Student: The target is the archaeal DNA-binding protein HA344_09615: MSRDEELERLKAQRMAELQARQQQQGGAEQQRAAAEAEAQKQSLMRRLLTPEARQRLANIKMVRPEFGQQLEAELIQIAQGGRVPLPISDDQLKRLLAGIEGQQKKRDISIRRV

The starting minibinder is: SDPASWLADDYGEGAEEFLEALKRTFEQAKRRYEEAQASGRASPAERERLRRRFELYERSYLRYKAGLERHRAEEERAAQ

Computed backbone of the complex, before any changes:
């Protein structure tokens, strides 16, 4: 190996070490920020929903995590709109879910008619 | 059945499928906790996190199961 190749190899090794350190620091900070955001979201959900509605949301998230997360985002938007009385009751949550179901069932029913 | 249907109507069509989904998820959380216990590789904090998840899921499953059983018994009495 030439001396120039050895020098380039040392430079590449040093750059890789610096990148790994930055990645490690960024990863830990990102995890901390995500945990904080989740805690804030759960605190908000406790104020937005009655206990029964929170239990229903918990069951939904347990079975369908992605749908549950989308539903949380929609509930926050509904609350921010100020058009729905707070806290959102379990009956109101069930009506929202029925509306989503109705759209899905209409698609299934039209397949059935053929 | 459509899962959204039984989420809107607690114990209607698809309730048994939802109960089975809760059961599978709870049992999976239990296995993950047991594996962490057996392996010895998980930290105490990680084992505690897995234990809390398992217990939360177990409670959700048992609560829904009990509610469904009561609802089915009421339907049976009404049919007599």

Tutor: All structures and effects on binding here come from computer predictions, not measurements.

Student: Take A8E+F18M+L22I+Y57D. Binder Ala8 touches target Leu97 and Ala98, Phe18 touches Asn59 and Val63, Leu22 touches Met62 and Val63, and Tyr57 touches Met62. Would this design outcompete the starting one?

Tutor: No, it is predicted to lose heavily, with no reliable pose, so the start remains our template. An aspartate beside the target's greasy Met62 may be costly, but four simultaneous mutations obscure the cause.

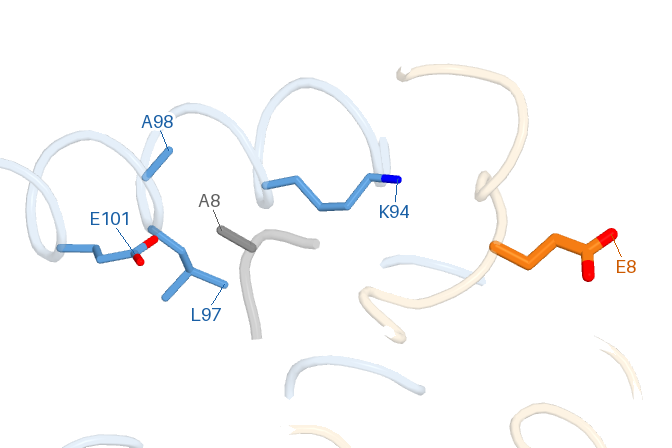
A8E overlaid on the template's pose near target Lys94, Leu97, Ala98 and Glu101, with the old side chain gray, the new one orange and target residues blue. The close-ups each come from a single predicted structure, whose polar contacts are dashed; a bond that most other predictions lack is treated as absent in the text.

Student: In the binder, Ser5 makes a backbone hydrogen bond with target Glu101, Glu13 has no steady partner, and Phe18 and Ala21 share target Val63. What is the net effect of S5Q+E13D+F18S+A21R?

Tutor: A large predicted loss, leaving the binder's placement uncertain. A small polar serine probably cannot cover Val63 as phenylalanine does, though the other mutations may contribute.

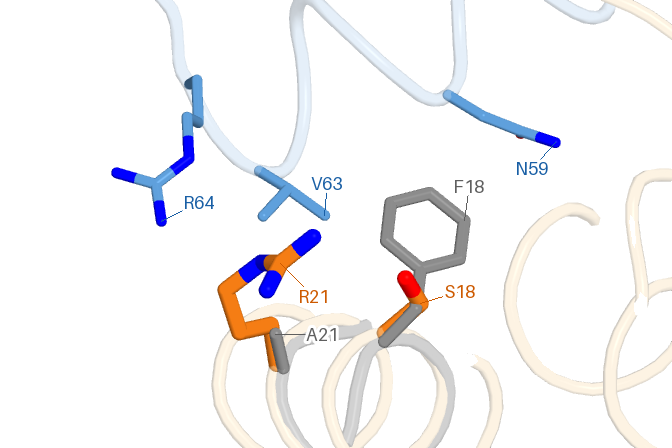
F18S and A21R overlaid near target Asn59, Val63 and Arg64.

Student: Binder Ala21 rests on target Val63, while binder Arg72 has no lasting target contact. Does A21I+R72V weaken or strengthen the association?

Tutor: It weakens it sharply in the model, and no dependable pose emerges. Isoleucine and valine both branch at the beta carbon, which suits helices less well, and isoleucine might also crowd Val63.

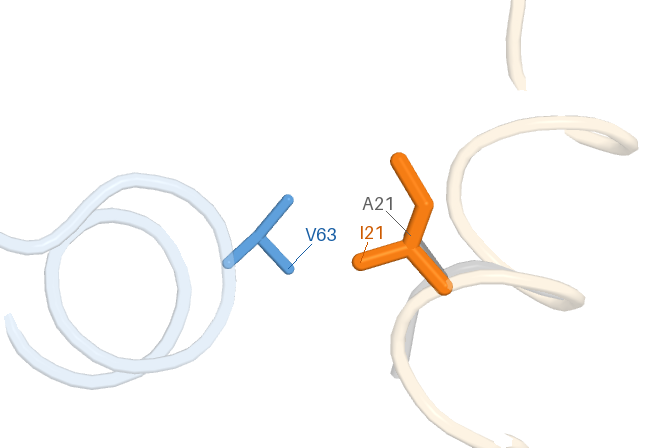
A21I overlaid beside target Val63.

Student: In the binder's opening loop, Pro3 lies against target Arg64 and Trp6 against Val63. Does P3H+W6Y make it stick better?

Tutor: Yes, predicted binding improves, and this becomes the template. His3 has no steady partner, and Tyr6 only grazes target Arg56, Val63 and Arg64, so the contacts don't explain the gain. Perhaps the loop settles more easily.

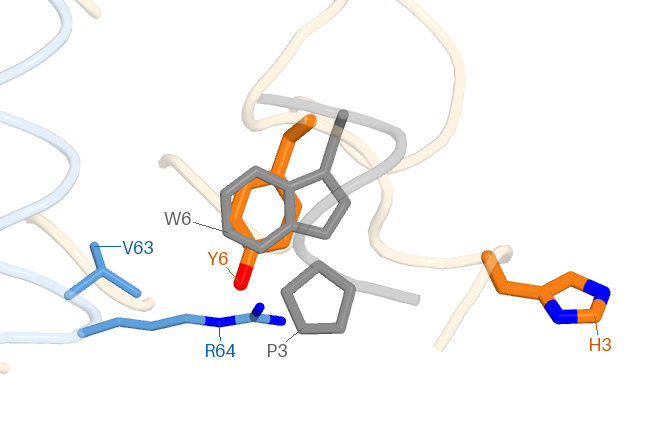
W6Y and P3H near target Val63 and Arg64.

Student: Binder Asp10 now forms salt bridges with target Arg56 and Lys94, despite the like charge of Asp90 nearby. Leu22, in the binder's first helix, meets target Asn59, Met62 and Val63. Is D10N+L22V bad news?

Tutor: Yes, very bad news for predicted binding, with no trustworthy pose. Asparagine lacks the charge those bridges need, and valine has less reach than leucine. Either could account for it.

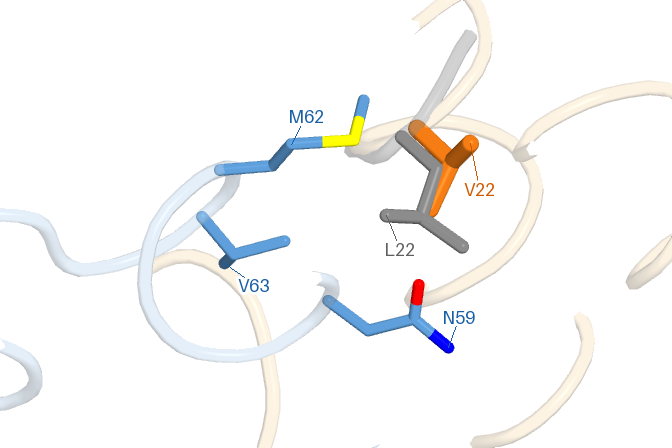
L22V overlaid near target Asn59, Met62 and Val63.

Student: Binder Ala8 sits against target Leu97 and Ala98, and Ala21 against Val63. What happens if I introduce A8D+A21M?

Tutor: Predicted binding drops steeply, and the binder finds no settled position. Aspartate holds its charge close to the backbone, perhaps awkwardly for that nonpolar patch, but I can't separate its effect from methionine's.

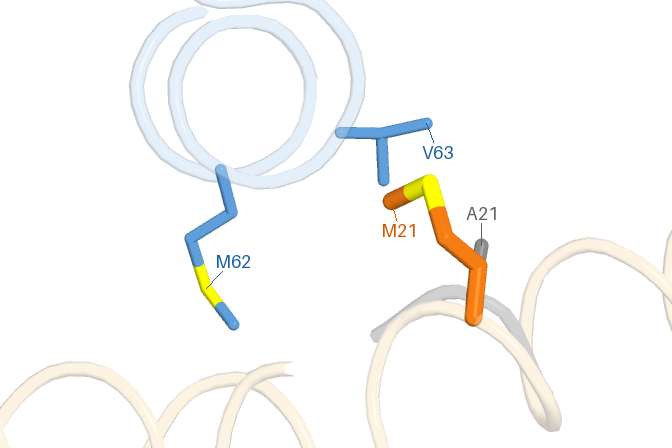
A21M overlaid near target Met62 and Val63.

Student: On the binder's first helix, Phe18 contacts target Asn59 and Val63, and Ala21 contacts Val63. Would F18M+A21K outcompete the template?

Tutor: Yes, it is predicted to, and both mutations carry forward. Met18 and Lys21 each lean on Val63. Flexible methionine may fit it more comfortably than a rigid ring, while lysine can offer its carbon stem and leave its charge in water. Which matters more is unresolved.

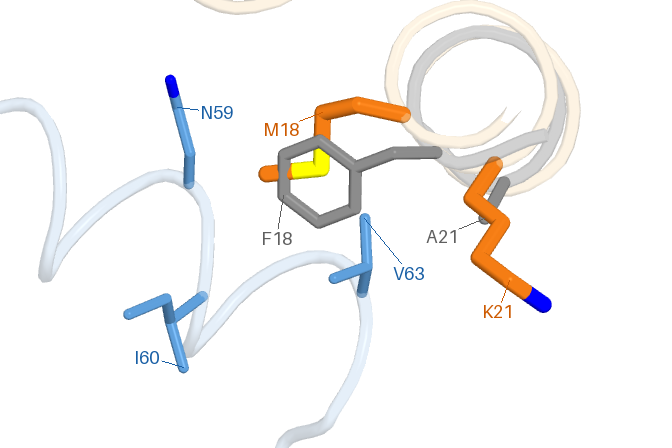
F18M and A21K near target Asn59, Ile60 and Val63.

Student: Binder Asp2 and His3 lack steady partners. Ala8 now touches target Lys94 and has a backbone hydrogen bond with Arg56, while Ser60, in the second helix, brushes target Gln55, Asn59 and Met62. What is the net effect of D2T+H3K+A8Q+S60Q?

Tutor: A large net loss in modelled binding, without a credible pose. Both glutamines add length at the interface and might crowd it, though no single mutation can be blamed.

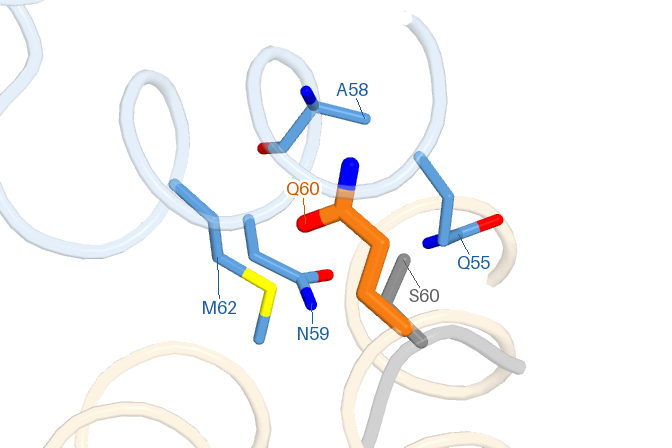
S60Q overlaid near target Gln55, Ala58, Asn59 and Met62.

Student: Binder His3 holds nothing steadily, while Leu22 covers target Asn59, Met62 and Val63. Does H3K+L22T weaken or strengthen the association?

Tutor: It weakens it greatly in the prediction, and the binder adopts a different pose. Lys3 meets target Glu74, and Thr22 just skims Pro85. Short, polar threonine probably cannot anchor the helix at its former site.

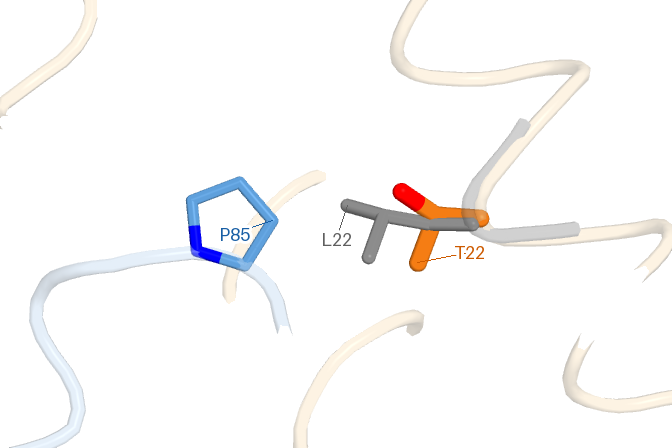
L22T near target Pro85, with the old binder laid onto the new pose.

Student: Binder Ala8 contacts target Arg56 and Lys94, and Arg49 in the second helix has no regular partner. Does A8S+R49L make the binder stick better?

Tutor: No, predicted binding is far worse, with no clear pose. The contacts offer little explanation. Serine's hydroxyl may disturb the loop, or leucine may affect the binder's own fold.

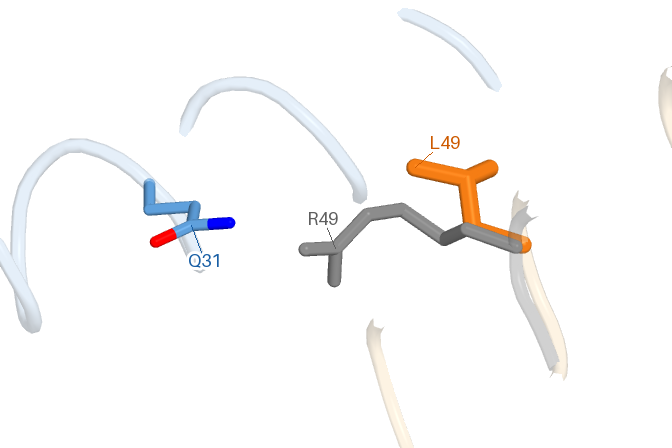
R49L overlaid with target Gln31 drawn.

Student: Binder Leu7 nestles against target Ile60 and Phe67 and has a backbone hydrogen bond with Arg56. Asp10 pairs with Arg56 and Lys94. Is L7K+D10W bad news?

Tutor: Yes, the predicted loss is severe and the pose indeterminate. Lysine brings charge to a hydrophobic spot, and tryptophan cannot form salt bridges, so two anchors are probably lost together.

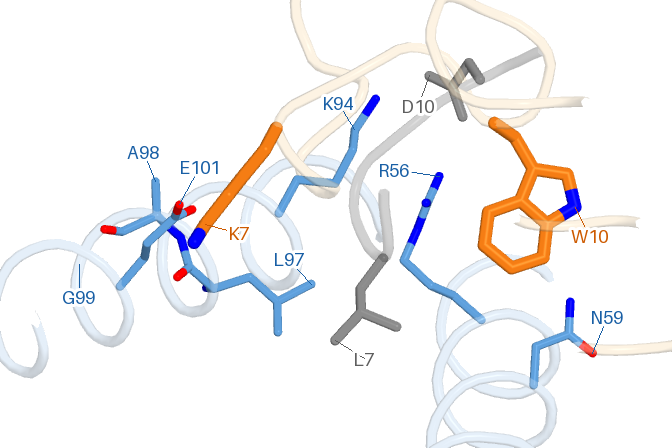
D10W and L7K overlaid near target residues including Arg56, Asn59, Lys94 and Leu97.

Student: Binder His3 has no firm contact, Asp10 has its salt bridges, Phe26 grazes target Met62, and Arg63 hydrogen-bonds to target Gln55. What happens with H3G+D10W+F26S+R63S?

Tutor: Predicted binding falls a long way, and the pose shifts. Trp10 lies on target Val84, Ile88 and Gln92, while Ser63 touches Pro85 and bonds to the Leu86 backbone. Gly3 and Ser26 hold nothing steadily. These new contacts seem a poor substitute for the original polar ones.

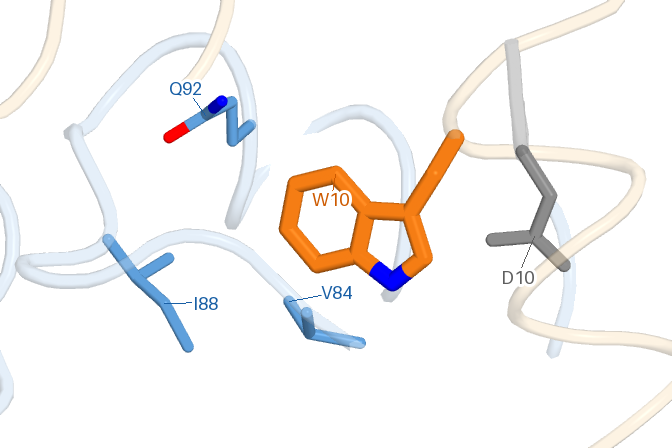
D10W near target Val84, Ile88 and Gln92, with the old binder laid onto the new pose.

Student: Binder Leu22 spans target Asn59, Met62 and Val63, and Thr25 touches Met62. Arg32 has no steady partner, and Ser60 lightly meets target Gln55, Asn59 and Met62. Would L22M+T25A+R32E+S60N outcompete the template?

Tutor: Yes, the model favors it, making it the new template. Met22 and Ala25 keep their predecessors' contacts, Glu32 stays unpartnered, and Asn60 hydrogen-bonds to Gln55. Binder Ala8 also gains contact with target Leu97, and Asp10 packs against Lys94. The new bond and alanine's preference for helices could both help, but the credit belongs to the set.

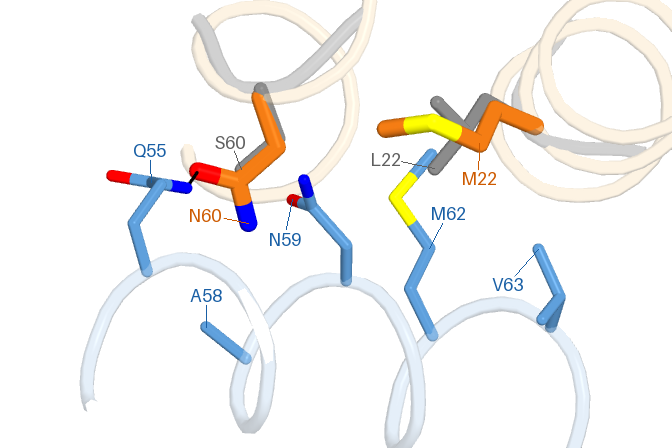
L22M and S60N near target Gln55, Ala58, Asn59, Met62 and Val63.

Student: Binder Tyr6 skims target Val63 and Arg64, and Lys21 lies against Val63. What is the net effect of Y6E+K21P?

Tutor: A net loss in predicted binding. Glu6 has no steady contact, while Pro21 still touches Val63. Added contacts from binder Ala4 to target Glu101 and from Asn60 to Met62 don't compensate. Proline may strain the helix, and losing the aromatic ring may matter too.

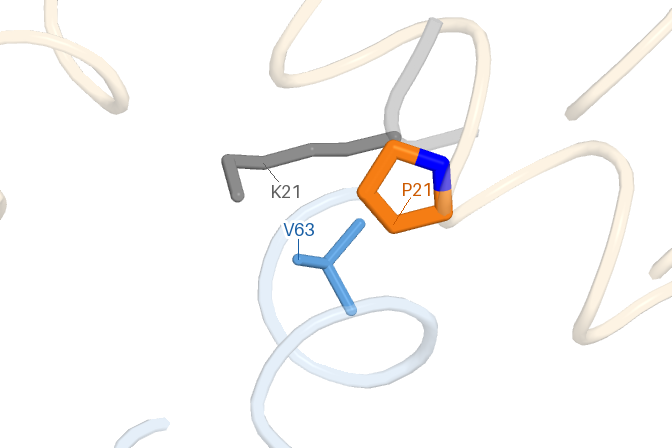
K21P beside target Val63.

Student: Binder Leu7 contacts target Arg56, Ile60 and Phe67, and Ala25 contacts Met62. Does L7F+A25T weaken or strengthen the association?

Tutor: It is predicted to weaken it drastically, leaving no convincing pose. Earlier templates accommodate Thr25, so I suspect phenylalanine, which may be too bulky for leucine's niche.

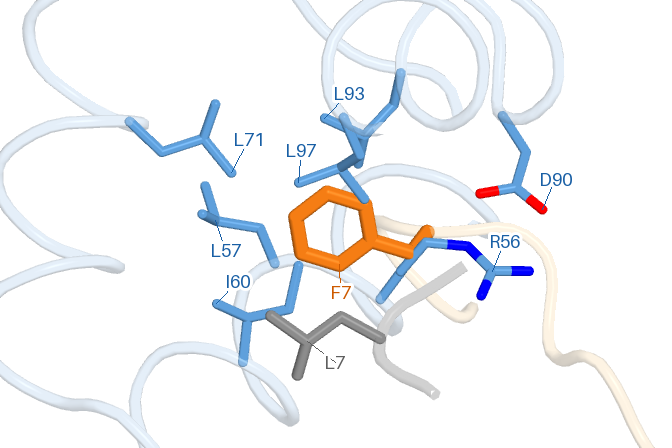
L7F overlaid near target residues including Arg56, Leu57, Ile60 and Leu97.

Student: Binder Ser5 brushes target Glu101, Ala8 touches Lys94 and Leu97, Ala25 touches Met62, and Asn60 bonds to Gln55. Does S5F+A8E+A25G+N60R make the binder stick better?

Tutor: No, modelled binding is much worse, and the placement is unreliable. Glycine may loosen the helix and leave Met62 uncovered, and arginine may be too long for the space by Gln55. Neither idea is tested alone.

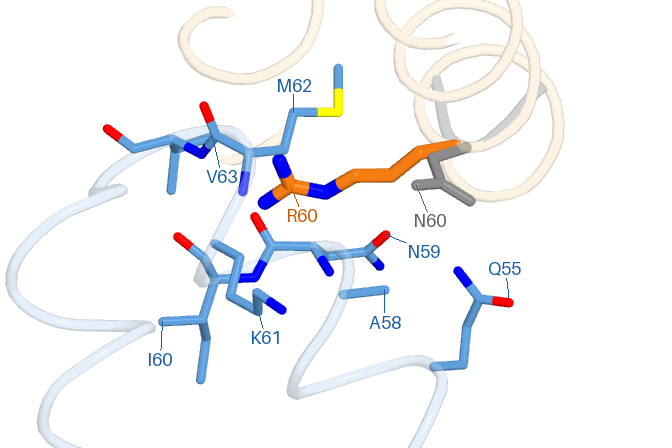
N60R overlaid near target residues including Gln55, Asn59 and Met62.

Student: In this template, binder His3 touches and hydrogen-bonds to target Glu101, and Met22 covers Asn59, Met62 and Val63. Is H3V+M22L bad news?

Tutor: No, the prediction is neither good nor bad, and the template stays. Val3 only grazes target Arg64, Leu22 keeps all three partners, and binder Asn60 picks up target Met62. This suggests that histidine's bond is dispensable and that leucine and methionine serve similarly.

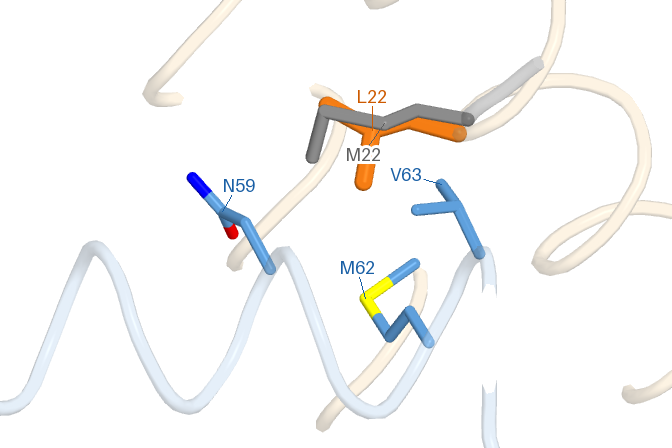
M22L near target Asn59, Met62 and Val63.

Student: Binder Ala8 rests on target Lys94 and Leu97, and Asp9 has a backbone hydrogen bond with Arg56. What happens if I introduce A8E+D9E?

Tutor: Predicted binding stays put, as does the template. Glu8 keeps both contacts, adds target Ala98 and bonds to its backbone. Glu9 retains the Arg56 bond, while binder Asp10 loses its packing against Lys94, so gains and losses may cancel. Glutamate can evidently fit at position 8, which cautions against blaming it for the earlier losses.

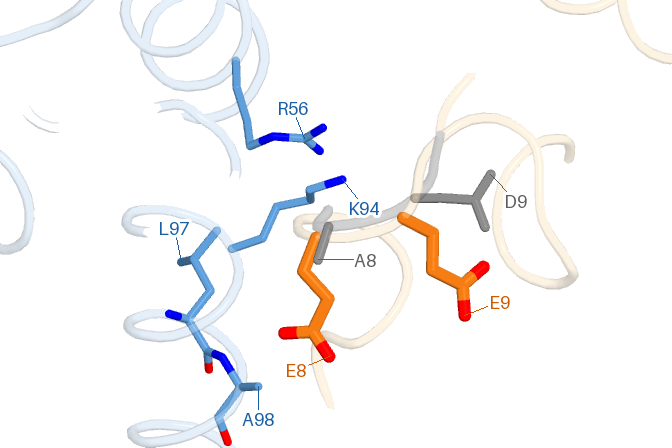
A8E and D9E near target Arg56, Lys94, Leu97 and Ala98.

Student: Which design is best overall?

Tutor: The one combining P3H+W6Y, F18M+A21K and L22M+T25A+R32E+S60N. It is predicted to bind far better than the start, with a confidently modelled interface. Its sequence is: SDHASYLADDYGEGAEEMLEKMKRAFEQAKREYEEAQASGRASPAERERLRRRFELYERNYLRYKAGLERHRAEEERAAQ

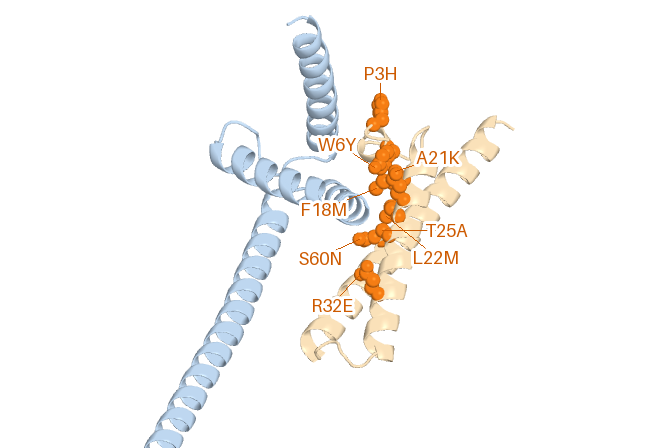
The whole final complex, with the target pale blue, the binder pale orange and side chains that differ from the start as orange spheres.

Student: So what does this target want from a binder?

Tutor: The predictions favor nonpolar cover for target Met62 and Val63, supplied by binder Met18, Lys21's stem, Met22, Ala25 and Tyr57. Position 22 suits leucine or methionine. In the binder's loop, they favor leucine at 7 against target Ile60 and Phe67, aspartate at 10 for Arg56 and Lys94, and backbone hydrogen bonds with Arg56 at 7 and 9. Position 8 accepts alanine, or glutamate alongside Glu9, and position 3 seems more forgiving. On the second helix, binder Asn60 and Arg63 provide hydrogen bonds to target Gln55.

They disfavor designs with beta-branched residues at 22, a charge or ring at 7, no negative charge at 10, long side chains at 60, or proline or glycine in the first helix's contact face. Every design changes several residues, so these preferences remain inferences.